Engineer: The target is a RimJ/RimL family N-acetyltransferase from Actinomycetes.

Target sequence: MSLICPGDRLETDRLVLRARSSDEAAVYRQLWTERDPRVPAHRRVDADGRPTVEEIAARIDAEAGNPGPRLLAVERKDVGDVIGYCGLTNRSDGPSDEPELAYELLRAVHGTGYATEAAAAVVAWADAAGVARLWAGVWDWNVASRRVLAKLGFRETGQVERKSVHGLSLLTVRER

Starting minibinder: MKKILSLSELEKIVKDVYPNGLSEESKKEKKEEFKEYGEEEVKDYFKDQFGVDHSQINKETAKEFKEWLLKYVSQ

Folding the sequences together gives this model.
């Protein structure tokens, strides 16, 4: 049973969550350039400039053909711009009916409650769809994201999902 | 279900992205990073850098590919 896409559109007070378009690839690449240097190198733009806008666009186009959970564009209603992504992904080490919540927004809109607002909509959809458990990984140094997850009812399990030279990715879980 | 990729298919993906090879700066950065990889980190690298889903790389292929990556960035 495919868990998501949540009808291709979720709305909140200020946001629309919808399928990503390859035309928006520059926004998603901007997230890569903004990432904290404590994020592992393979998740940041490398010395050769990868991933490029073109590569990200191709990934988005390829994703559109695949069933299953996906990350949604987060668009502001009043401006009409895309400010990042939020949605569900498959966990590498878990059953397909227990997806992972992921979100990332441009630095310019941090501190506005948008991440909580977007993720709350995805969580609410998952609850209504009967998803019993959601997971999320978060770097121990990423205090803002840990607060967002706590507000959404995720608890830190005490397990480490990944290690890096700069810190640990903590595994969190939310049960419906 | 997505296709499981062979070692040679993974090698091709990397080479297609870097048709002229990696820069010396990139090789240096990646060599230090790859030394610390387990199988899950190899899968993370493929997903994050090339868009390959974790489900497309089995455990044995991830182990073999780590060795290939280390050789590739050491050239």

Analyst: The structures and binding changes are all computed predictions, not measurements.

Engineer: The first step is S26Q, at a binder serine that hydrogen-bonds to target D48. What happens?

Analyst: It comes out behind the starting design in the prediction. Q26 only grazes target D48, and binder Y18 loses its hydrogen bond to target D46 and its packing. The longer side chain probably fits poorly against this loop.

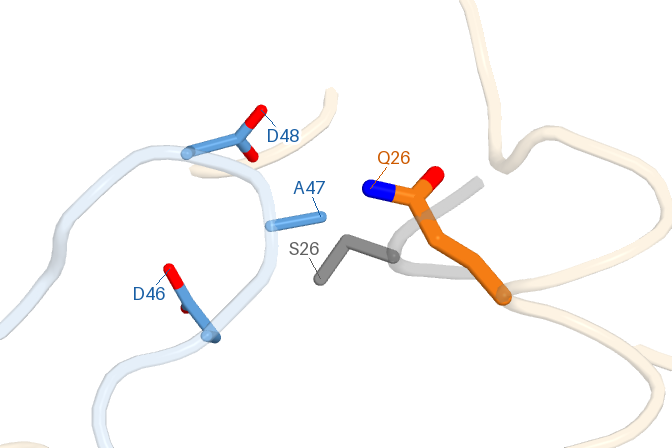
S26Q near target D46, A47 and D48, with the old side chain gray, the new one orange and target residues blue. The close-ups each come from a single predicted structure, whose polar contacts are dashed; only those that persist from model to model count as bonds in the text.

Engineer: What about Y45Q with Q49M? Both original residues rest against target H42, and Q49 hydrogen-bonds to that residue's backbone and to target R50 and R59.

Analyst: The pair falls far behind, and the binder cannot be placed reliably. Losing the aromatic ring or the glutamine's polar group could be responsible.

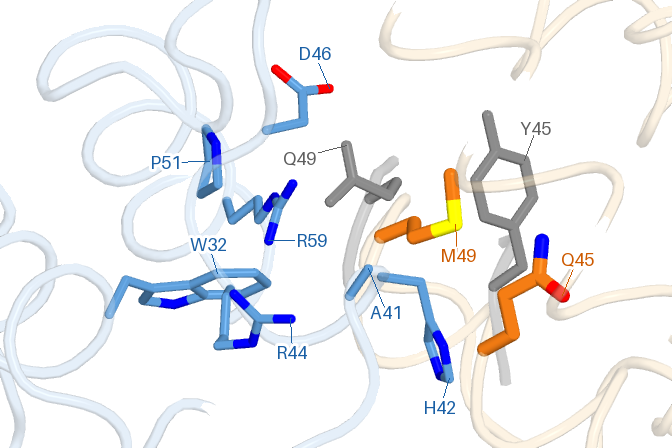
Y45Q and Q49M, with target residues including H42, D46 and R59.

Engineer: Binder Y18 hydrogen-bonds to target D46 and R50 and lies against target D48. How does Y18S do?

Analyst: About level, so the starting design remains the current lead. S18 makes no lasting contact, and binder S23 loses its backbone bond to target D48. Those contacts apparently add little here.

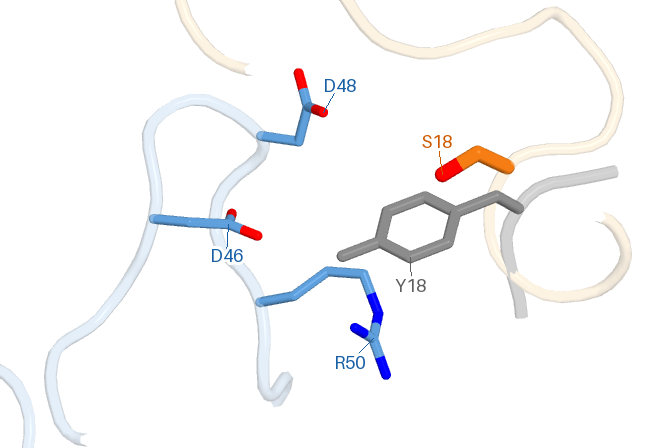
Y18S beside target D46, D48 and R50.

Engineer: Next are D44L and D48S in helix 3. Binder D44 forms a salt bridge with target R162 and touches H42, while binder D48 contacts target H42, R43 and R59.

Analyst: The prediction hardly moves, and neither is kept. L44 leans on target R162, while S48 still touches target H42 and bonds to R59 through its own backbone. Neither acidic group seems essential in this combination.

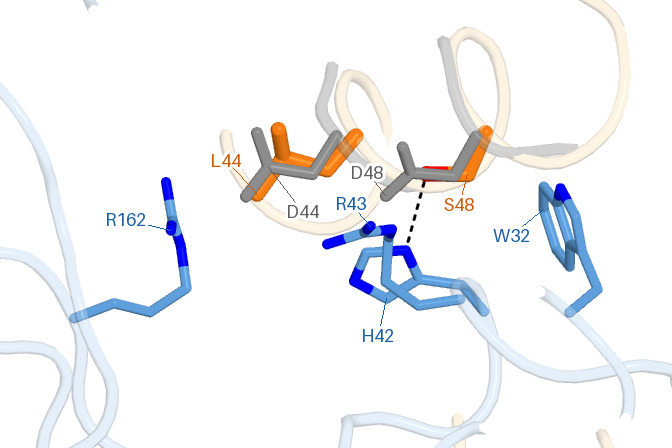
D44L and D48S near target W32, H42, R43 and R162.

Engineer: And V17T with K30F? Binder V17 sits against target R50, and binder K30 has a salt bridge to target D46.

Analyst: Roughly a tie, so the current lead stays. T17 adds a backbone bond to target R50, but binder Q49 and F50 lose contacts with that arginine, and F30 only brushes target D46. Gains and losses may cancel.

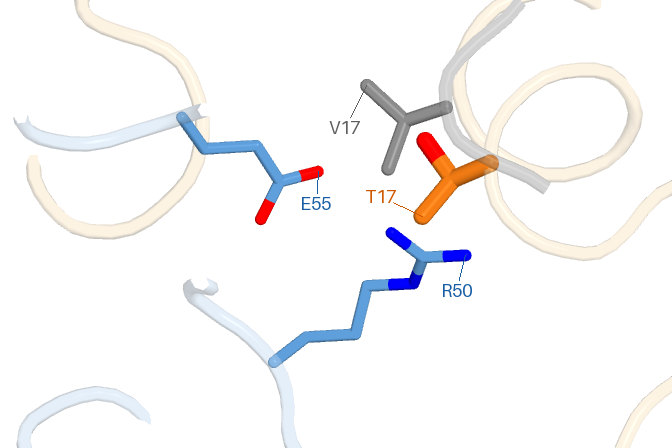
V17T beside target R50 and E55.

Engineer: Y18E replaces the tyrosine by target D46, D48 and R50. It comes with E40R, at a glutamate that pairs with target R162 and bonds to S92, near D93.

Analyst: This step comes out far behind, with no dependable binding arrangement. Charge repulsion is plausible at either site, since E18 would face target aspartates and R40 would face target R162.

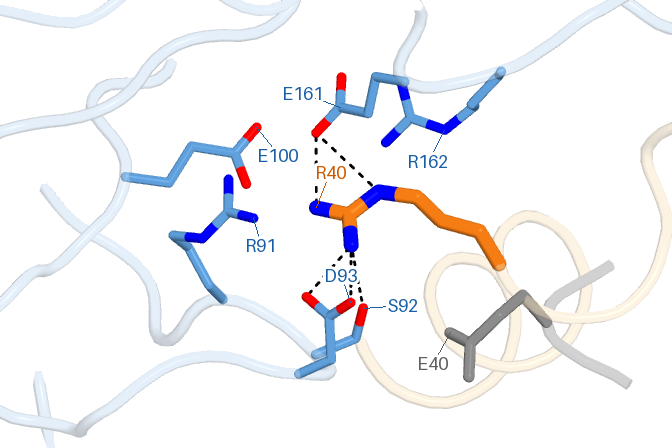
E40R among target residues including S92, D93 and R162.

Engineer: How about S23G and D44E? Binder S23 hydrogen-bonds to target D48, and binder D44 pairs with target R162.

Analyst: They trail by a wide margin, leaving no trustworthy complex to inspect. Glycine removes a hydroxyl and may loosen the loop, but the longer acid could also be at fault.

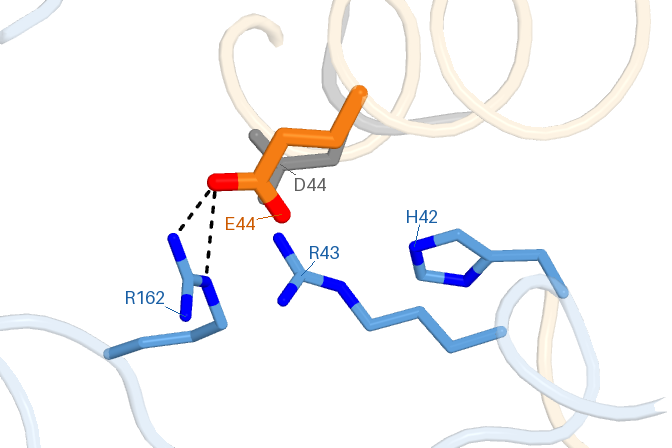
D44E near target H42, R43 and R162.

Engineer: Now Q49R, at the glutamine that bonds to target H42, R50 and R59.

Analyst: It comes out far ahead in the prediction and becomes the current lead. R49 lies against target W32 and H42, bonds to the backbones of target H42, R44 and R50, and forms a salt bridge with target D46. Binder V17, S26 and E29 gain hydrogen bonds, though binder F50 leaves target R50. Arginine's reach and donor groups likely suit this site, which offers both aromatic surfaces and oxygen atoms.

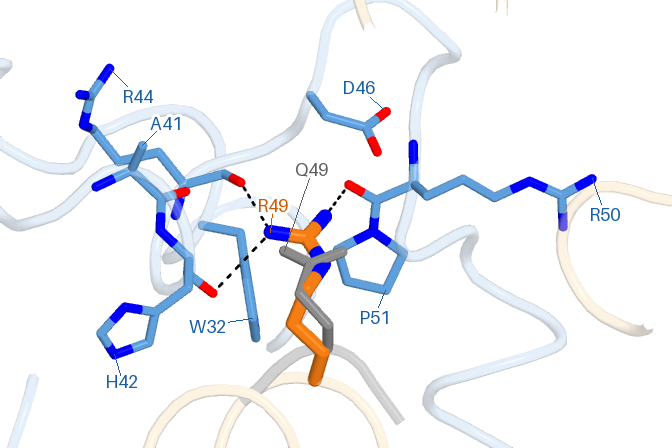
Q49R with target residues including W32, H42, R44, D46 and R50.

Engineer: From there, what do E29A and R49E do? Binder E29 touches target A47 and bonds to its backbone, and R49 has the contacts just described.

Analyst: They land far behind, with no reliable placement. Reversing the charge near target D46 is a likely cause, although E29A may contribute.

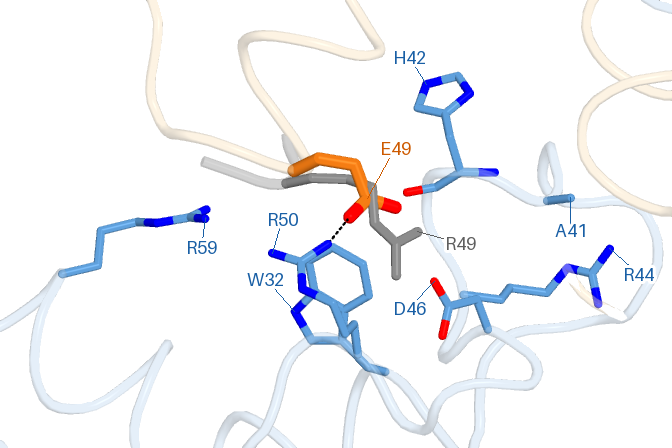
R49E with target residues including W32, H42 and D46.

Engineer: And Y45Q alone, replacing the ring against target H42?

Analyst: That single substitution puts the design far behind the current lead. Its position on the target is uncertain, which suggests the tyrosine helps seat helix 3. It could also account for the earlier loss alongside Q49M.

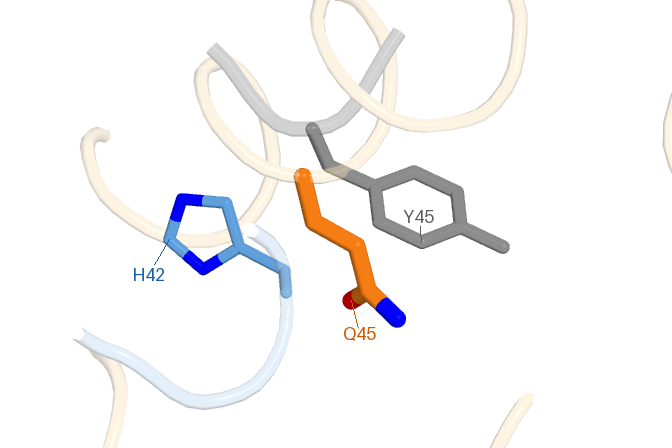
Y45Q beside target H42.

Engineer: Next come L22M and S26T. Binder L22 just skims target D48, while S26 bonds to that aspartate's side chain and backbone.

Analyst: The pair comes out ahead and joins Q49R in the current lead. M22 still only skims, and T26 keeps the serine's bonds, presumably because it holds a hydroxyl at the same reach, unlike glutamine. Binder E33 and K47 gain bonds to target H42 and R59, respectively, while binder E40 nears the like-charged target D93. Binder R49 loses contacts with target H42, R44 and D46, and in this design pairs with target E55. A small shift in seating may explain the gain, but neither substitution can be credited alone.

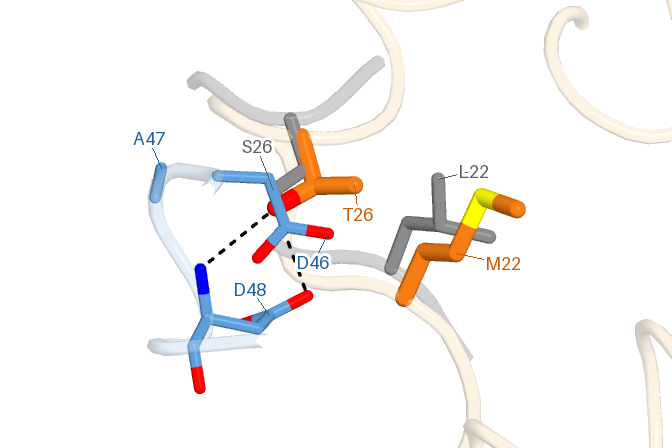
L22M and S26T near target D46, A47 and D48.

Engineer: What about K59E, at a helix 4 lysine with no persistent target contact?

Analyst: It finishes about even and is not carried forward. The glutamate also stays off the target, which probably explains why, although binder E29 loses its packing against target A47.

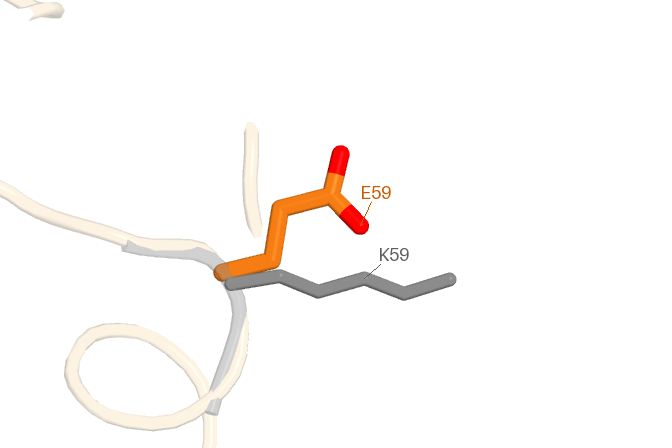
K59E, with no target residue close enough to be drawn.

Engineer: Binder G51, in a loop, lightly touches target R59. How does G51W fare?

Analyst: It drops behind in the prediction. The tryptophan rests on target R59, but the backbones of binder K47 and D48 lose their bonds to that arginine. The added bulk appears to displace more useful contacts.

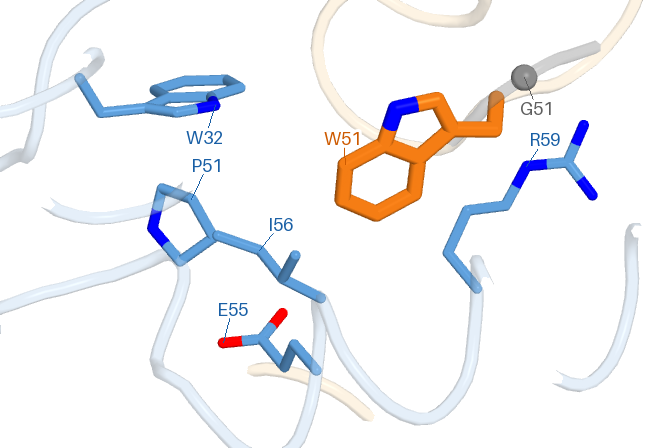
G51W with target residues including W32, E55 and R59.

Engineer: Then E29L with E40R? Binder E29 bonds to the backbone of target A47, and E40 pairs with target R162 near D93.

Analyst: The prediction puts this far behind. L29 has no stable contact. R40 pairs with target D93 and bonds to the backbone of E161, but sits near the positive R162, and binder R49 loses target P51 and E55. Both steps containing E40R lose heavily, which casts suspicion on it without isolating it.

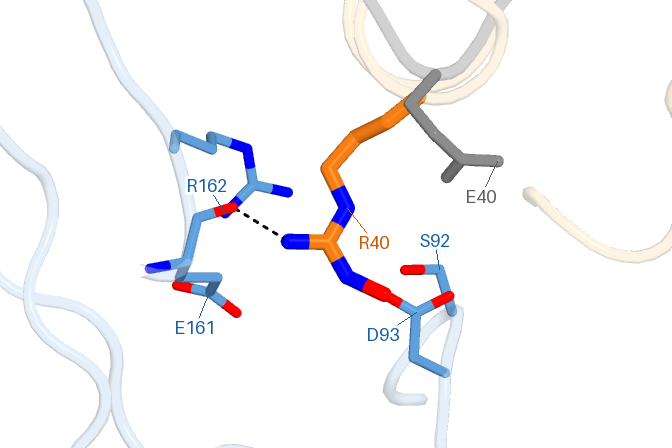
E40R near target S92, D93, E161 and R162.

Engineer: And V17R with E25M? Binder V17 now lies against target R50 and E55, and binder E25 against target A47.

Analyst: They come out behind. R17 forms a salt bridge with target E55 but brings positive charge beside target R50, and M25 hardly reaches A47. Binder R49 trades target P51 and E55 for H42 and R44, and binder E33 loses a bond to H42. The binder arginines may compete for E55, though E25M could matter too.

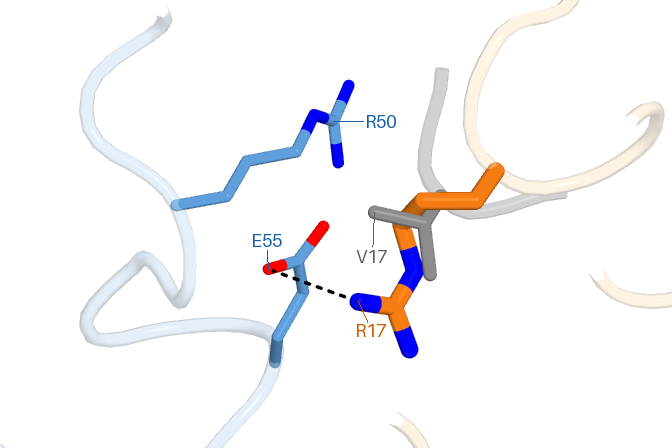
V17R beside target R50 and E55.

Engineer: Which design is best overall?

Analyst: The one carrying L22M, S26T and Q49R. It comes out far ahead of the start, with a confidently predicted interface.

Final sequence: MKKILSLSELEKIVKDVYPNGMSEETKKEKKEEFKEYGEEEVKDYFKDRFGVDHSQINKETAKEFKEWLLKYVSQ

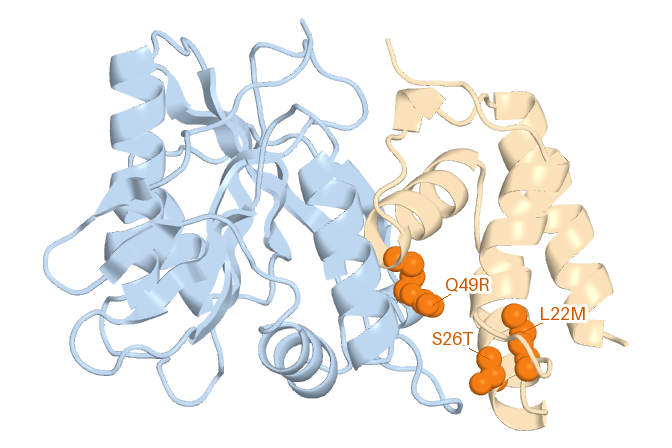
The final complex, with the target pale blue, the binder pale orange and the side chains changed by L22M, S26T and Q49R as orange spheres.

Engineer: So what does this target want from a binder?

Analyst: The predictions most clearly favor arginine at binder position 49, against target W32 and within reach of an acidic residue, and tyrosine at 45, against target H42. They also favor a short hydroxyl side chain at 26, facing target D48. Paired substitutions suggest, less firmly, keeping binder S23 by target D48, E29 by target A47 and E40 by target R162.

Binder positions 18, 44, 48 and 59 tolerate some substitutions without gain. The predictions argue against glutamine at 26 or 45 and tryptophan at 51, and more tentatively against acids at 18 or 49 and arginine at 17 or 40.